Researcher: A methionine on a loop, beside a stretch of beta strands, marks this site on the target, a DUF1310 family protein from Abiotrophia.

The target sequence is: MADKKEKKSFLSRWGLLIFYVGMLLLPVGTHIWRHWQIEAEINRTLHSEEVQKKIEEDLKWREPKAFEAGGKIQSYTINYESKRIHPMGGIVFRAYINGDKTLTISFILDKNVQTEEYSLSSSVSKELSRLLEKAKSD

The starting minibinder, 77 residues long, is: GPYAKFSPAAARAFETLDRYKRGEVSANDAALAIFVLENQIDDNPDDADLRRRAYEAMDELMQDPRFREWRRKKFGQ

How do they meet?

Modeller: All structures and binding changes here come from a model's assessment of each variant's predicted interface, not from measurement. The target's Met88 lies among the binder's Ile34, Leu61, Met62, Phe67 and Phe75. From binder helix 2, Phe35 rests on the target's strands, while Glu38, Asn39 and Asp43 hydrogen bond to target His86, Ser106 and the Lys126 backbone, respectively. From helix 4, Arg71 reaches the backbone of the methionine's loop and Lys74 pairs with target Asp110.

Researcher: The first round is N44D, in the binder loop after helix 2. What happens?

Modeller: It is predicted to improve binding and is carried forward. Asn44 hydrogen bonds to target Lys126, and Asp44 turns that into a salt bridge. Adding a negative charge with little change of shape probably suits the lysine in this design.

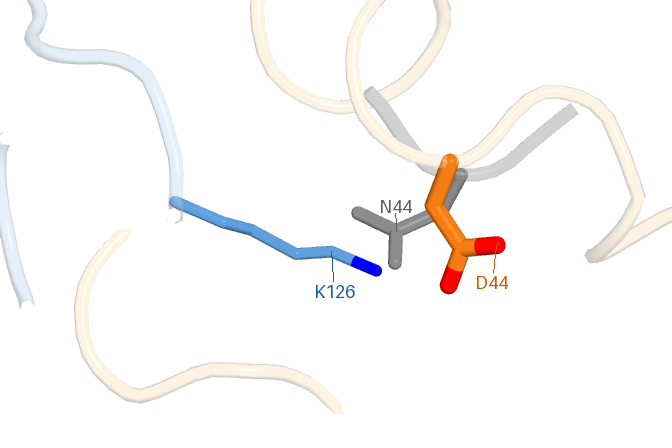
N44D is shown with the old side chain in gray, the new one in orange and target Lys126 in blue. Only one of the repeated predictions is pictured each time, with dashes for its possible hydrogen bonds; only those that persist from model to model count as bonds in the text.

Researcher: What about M62Y in helix 3 together with R68Q in helix 4?

Modeller: The pair is favored by the calculation, so both join the best design so far. Tyr62 lies against target Met88 as the methionine does, while binder Ile34 loses its hold on Met88. Position 68 has no lasting target contact either way. The contacts don't explain the gain, and neither mutation can take the credit alone.

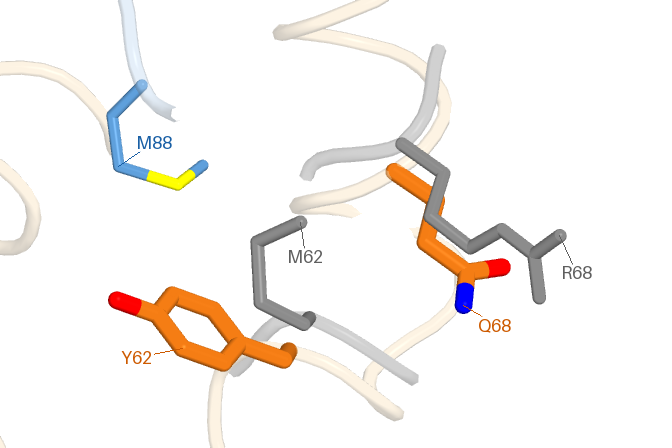
M62Y and R68Q are shown with target Met88.

Researcher: And N28K with V36L, both in helix 2?

Modeller: That is a predicted loss, and neither is kept. Position 28 trades a faint contact with target Asp110 for one with Ser119, and Leu36 grazes target Ser122 as well as Ser123. Binder Ala31 gains contact with Met88, but Asp44 and Arg71 fit less closely against target Lys126 and Met88. This round cannot separate the two mutations.

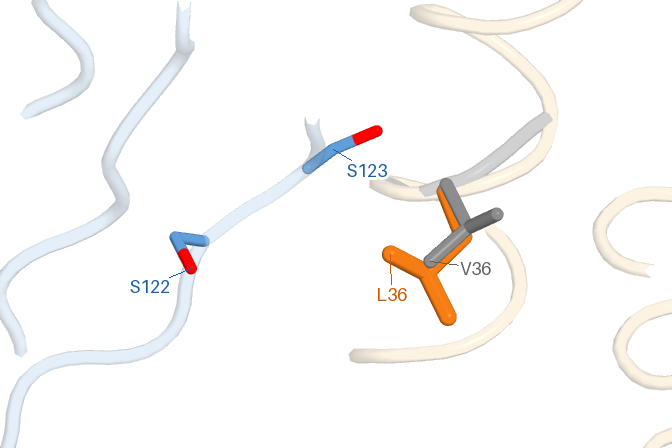
V36L is shown with target Ser122 and Ser123.

Researcher: How does D44T fare in the loop?

Modeller: It is expected to reduce affinity, so Asp44 stays. The aspartate lies against target Lys126 and forms a salt bridge with it, whereas threonine hardly reaches it. A neutral, branched side chain seems a poorer partner for the lysine.

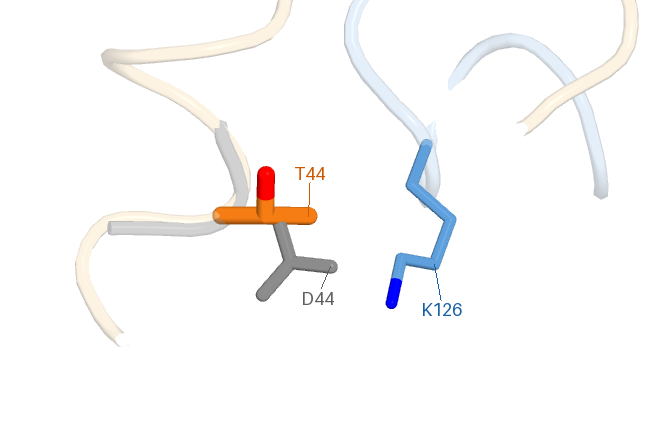
D44T is shown with target Lys126.

Researcher: What does F35Q do in helix 2?

Modeller: It is predicted to impair binding severely and is dropped. Phe35 spreads across target Val92, Ser106, Phe107, Ile108, Ser122 and Ser123. With glutamine, the model finds no reliable placement for the binder. A flexible polar chain probably cannot cover this partly hydrophobic surface as the ring does.

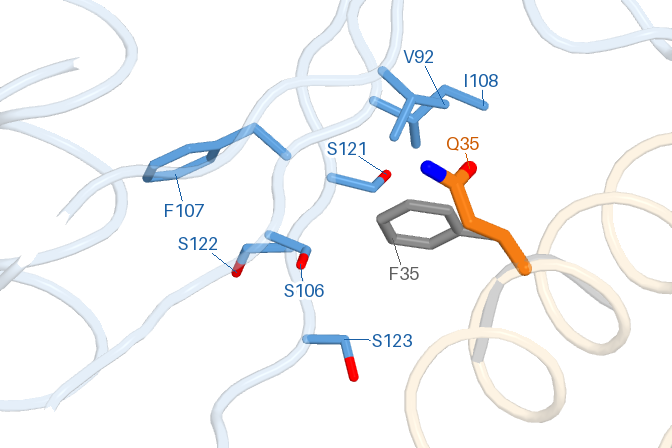
F35Q is laid onto the earlier design's pose, with target residues including Val92, Phe107 and Ile108.

Researcher: What about V36L on its own?

Modeller: The calculation disfavors it, and Val36 remains. Valine only brushes target Ser123, and leucine adds an equally faint contact with Ser122, which leaves the cause unclear. V36L could therefore account for the earlier paired loss, while the effect of N28K stays unknown.

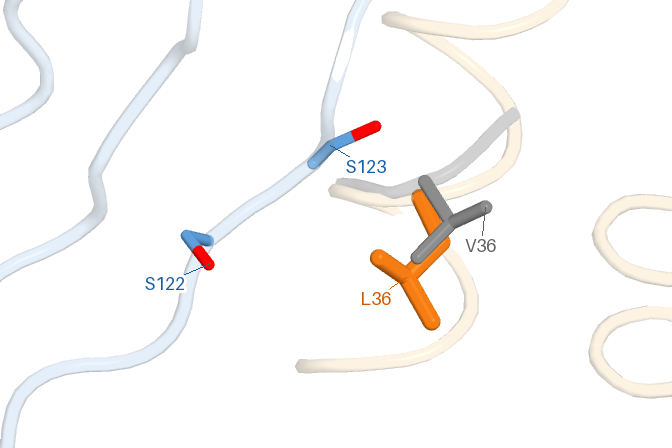
V36L is shown beside target Ser122 and Ser123.

Researcher: How does R71Y do in helix 4?

Modeller: It brings a large predicted loss and is set aside. Arg71 hydrogen bonds to the backbone of target Pro87 and leans on Met88, while the tyrosine variant gives no trustworthy complex. Arginine's long, flexible chain and hydrogen-donating tip may reach the loop in a way a stiff ring cannot.

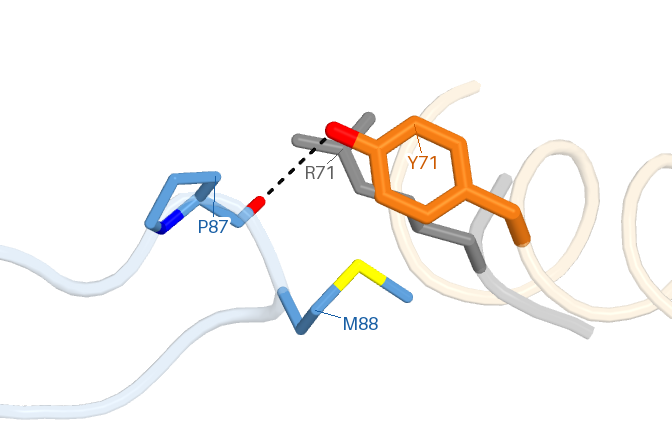
R71Y is shown with target Pro87 and Met88.

Researcher: And D43Q, at the end of helix 2?

Modeller: It is predicted to be harmful, so Asp43 is retained. Glutamine keeps the contact with target Ser125 and the hydrogen bond to the Lys126 backbone, but no longer nestles against Lys126. Binder Glu38 gains a salt bridge with target Arg84, which apparently fails to offset the looser fit or the lost charge near the lysine.

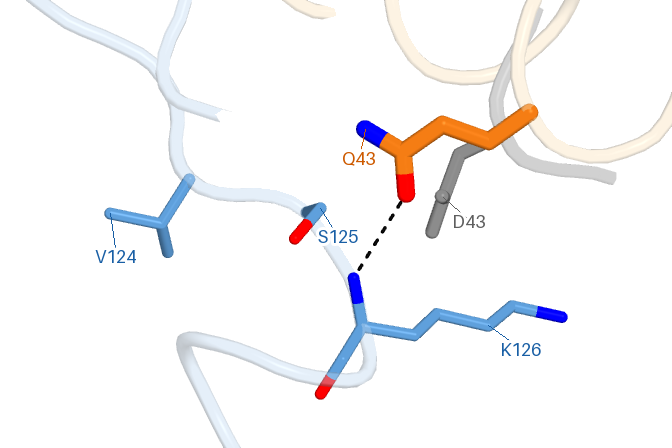
D43Q is shown with target Val124, Ser125 and Lys126.

Researcher: What comes of K74M in helix 4?

Modeller: Affinity is expected to fall sharply, and the mutation is discarded. Lys74 forms a salt bridge with target Asp110, and with methionine the binder's placement becomes uncertain. Methionine has similar length but no charge, which suggests that the charge pairing matters.

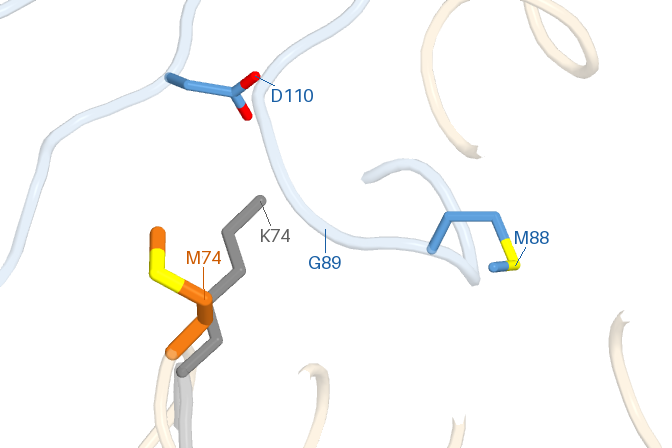
K74M is shown with target Met88, Gly89 and Asp110.

Researcher: What if F35P comes together with Y62M?

Modeller: The combination is strongly disfavored by the calculation and is not kept. Beforehand, Phe35 covers the target's strands and Tyr62 meets Met88; afterwards there is no dependable structure to inspect. Proline removes the ring and tends to disrupt helices, making it the likelier cause, though this round doesn't isolate it.

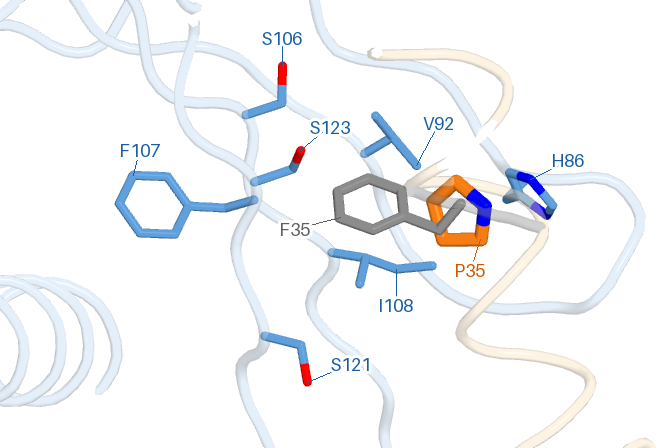
F35P is laid onto the earlier design's pose, with target residues including His86, Val92 and Ile108.

Researcher: How about A31K in helix 2?

Modeller: It is expected to enhance affinity, and this becomes the best design so far. Ala31 makes no consistent target contact. Lys31 runs along target Met88, hydrogen bonds to the Gly89 backbone and forms a salt bridge with Asp110. Its hydrocarbon stem plausibly suits the methionine while its charged tip serves the polar partners. Elsewhere, binder Asp44 sits less snugly against Lys126 but keeps its salt bridge.

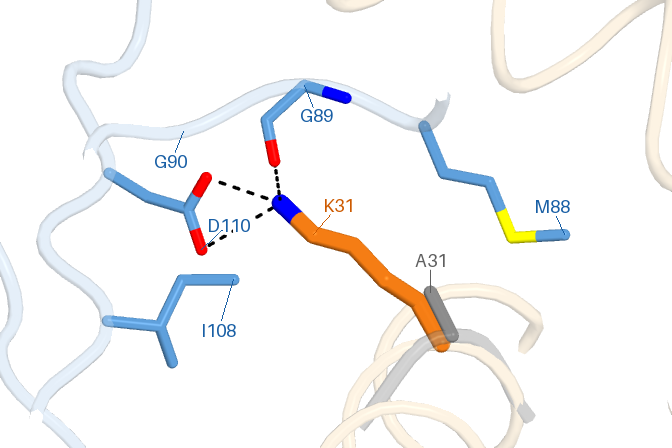
A31K is shown with target residues including Met88, Gly89 and Asp110.

Researcher: What do I34Y and E38T do together in that helix?

Modeller: They are predicted to impair binding, and both are dropped. Ile34 only skims target Met88, whereas Tyr34 presses against both Met88 and His86. Thr38, however, gives up the glutamate's hydrogen bond and close fit with His86. Helix 4 contacts also change: Lys74 gains a backbone hydrogen bond with target Val113, Phe75 exchanges Met88 for Asp110, and Arg71 loses its bond to Pro87. The blame can't be assigned from this pair alone.

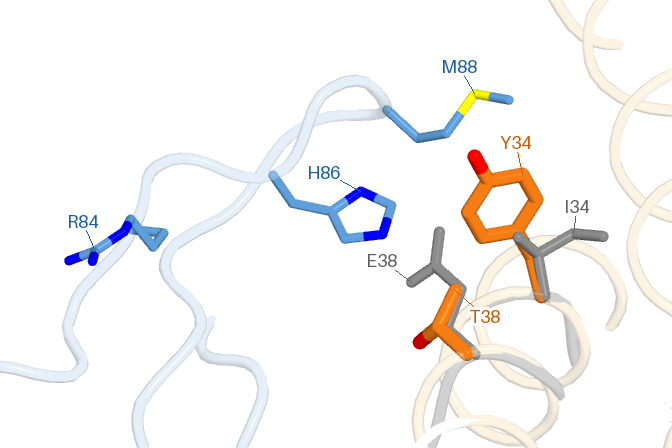
I34Y and E38T are shown with target Arg84, His86 and Met88.

Researcher: And D44N, which restores the starting loop residue?

Modeller: It is predicted to be harmless, with no clear gain either, so Asp44 stays. The salt bridge with target Lys126 reverts to a hydrogen bond. Given the first round, the value of this charge seems to depend on the rest of the design, which now includes Lys31, Tyr62 and Gln68.

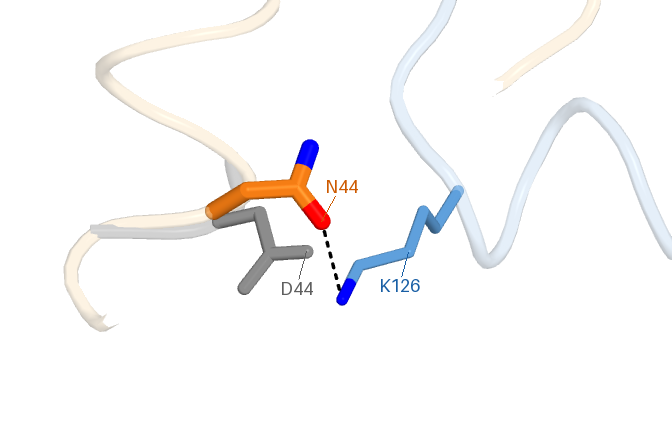
D44N is shown with target Lys126.

Researcher: What is the result of E38V in helix 2?

Modeller: A large predicted loss, so Glu38 is kept. Valine, like threonine, fails to maintain contact with target His86. Binder Leu61 gains contact with Met88, and Lys74 and Phe75 change partners as in the Thr38 variant. Both short, branched replacements probably lack the reach to bond with the histidine.

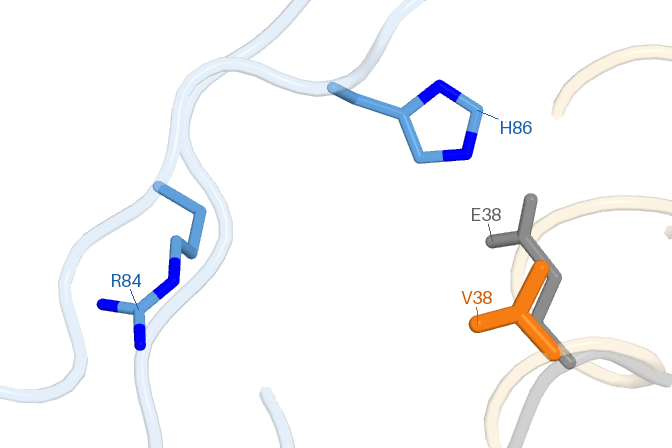
E38V is shown with target Arg84 and His86.

Researcher: How does F35D fare?

Modeller: It is predicted to be very harmful and goes no further. The ring's broad contact with the strands gives way to a complex the model cannot settle. Burying a small charged group against target Val92 and Ile108 would likely be costly.

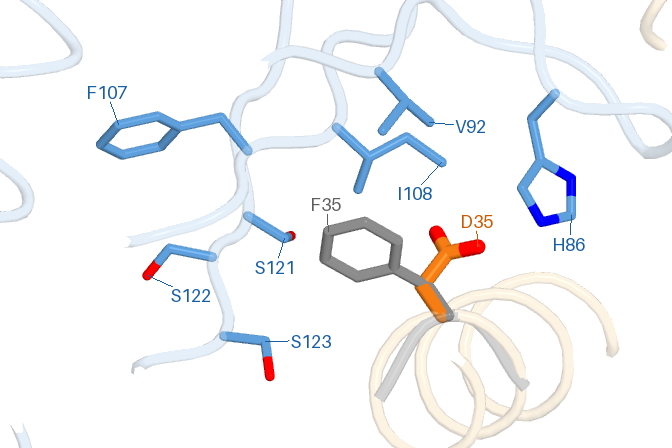
F35D is laid onto the earlier design's pose, with target residues including Val92, Phe107 and Ile108.

Researcher: And F35V?

Modeller: It is expected to reduce affinity greatly, leaving Phe35 in place. Again the binder cannot be positioned with any certainty. Valine is hydrophobic but small, so greasiness alone seems insufficient, and the strand surface probably needs the ring's breadth.

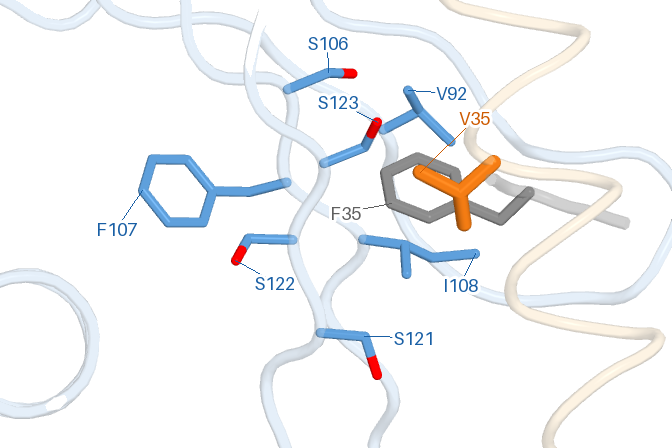
F35V is shown with target residues including Val92, Ser106 and Ile108.

Researcher: What happens with K31D?

Modeller: The calculation strongly disfavors it, and Lys31 stays. The lysine engages target Met88, Gly89 and Asp110, while the aspartate variant has no credible bound arrangement. Aspartate is shorter and would presumably repel Asp110.

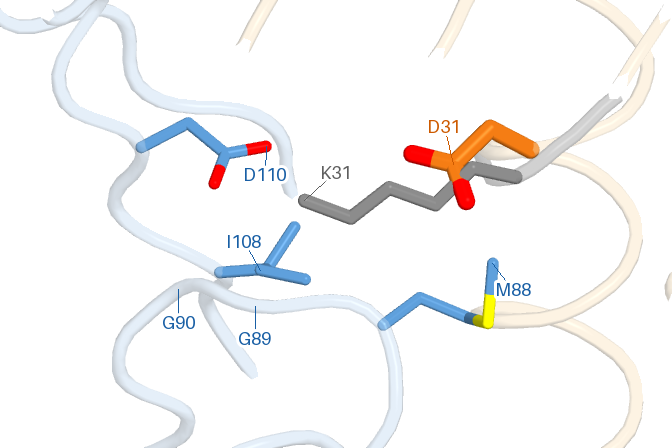
K31D is shown with target residues including Met88, Gly89 and Asp110.

Researcher: What about Y62M by itself, in helix 3?

Modeller: It gives a large predicted gain and enters the best design so far. Either residue contacts target Met88, but with methionine, binder Leu61 joins in as Phe75 leaves. Lys74 also gains contact with target Asn112 and a backbone-to-backbone hydrogen bond with Val113. The flexible methionine may let the helices settle better. This points to proline as the problem in the F35P pair. It also suggests that the second round's gain comes from R68Q, or that tyrosine's effect depends on its surroundings.

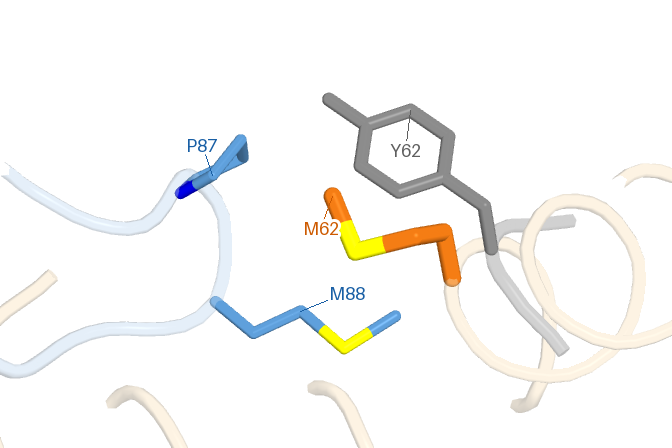
Y62M is shown with target Pro87 and Met88.

Researcher: And V36T in helix 2?

Modeller: Predicted binding is essentially unchanged, so Val36 is retained. Both side chains make only glancing contact with target Ser123. Threonine has nearly valine's shape, so alongside the leucine result, size seems to matter more here than polarity.

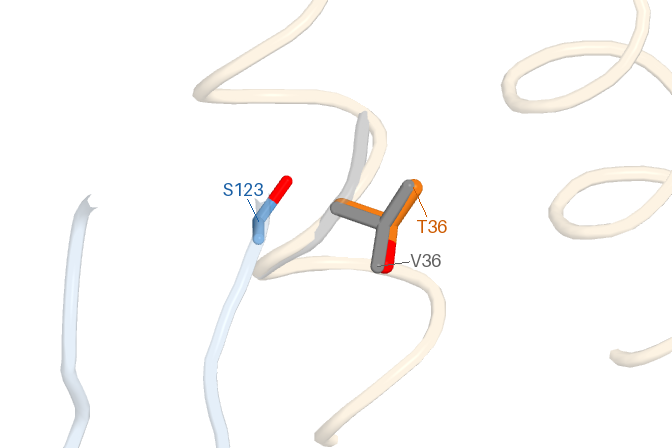
V36T is shown with target Ser123.

Researcher: Which design comes out best overall?

Modeller: The one from the round with Y62M alone, which is predicted to bind far better than the start. It carries A31K, N44D and R68Q, with position 62 back at methionine.

Its sequence is: GPYAKFSPAAARAFETLDRYKRGEVSANDAKLAIFVLENQIDDDPDDADLRRRAYEAMDELMQDPRFQEWRRKKFGQ

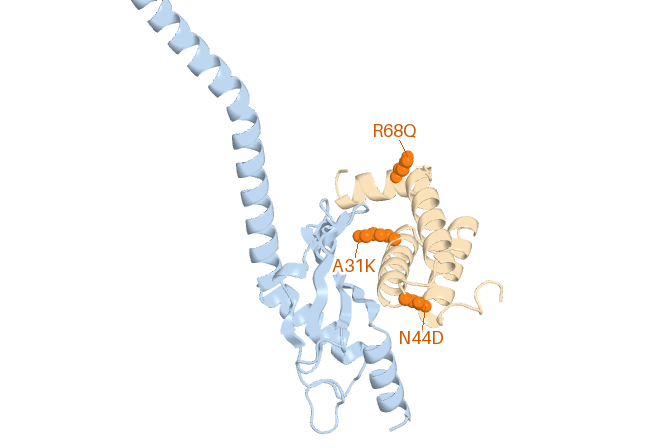
The whole final complex is shown with the target in pale blue, the binder in pale orange and the side chains that differ from the start as orange spheres.

Researcher: So what does this target want from a binder?

Modeller: The predictions favor a broad aromatic side chain at binder position 35, covering the target's strands around Val92 and Ile108. They also favor a largely hydrophobic pocket for target Met88, formed in the confidently modelled final complex by Ile34, Leu61, Met62 and Phe67, together with Lys31 and Arg71. In that setting, methionine is preferred to tyrosine at 62.

Around this core, they favor lysines at binder positions 31 and 74, both pairing with target Asp110, and glutamate at 38, reaching target His86. Aspartate is preferred to glutamine at 43, near target Lys126. Aspartate or asparagine can serve at 44, although that position is not among the final steady contacts. Binder Leu32, Asn39 and Asp42 meet target Ser121, Ser106 and Arg94, respectively, but no mutation tests them.

The calculations argue against small, polar or helix-breaking residues at 35, negative charge at 31, removing the charge at 74 and tyrosine at 71. They likewise disfavor short, branched side chains at 38 or 44, and the extra bulk of leucine at 36.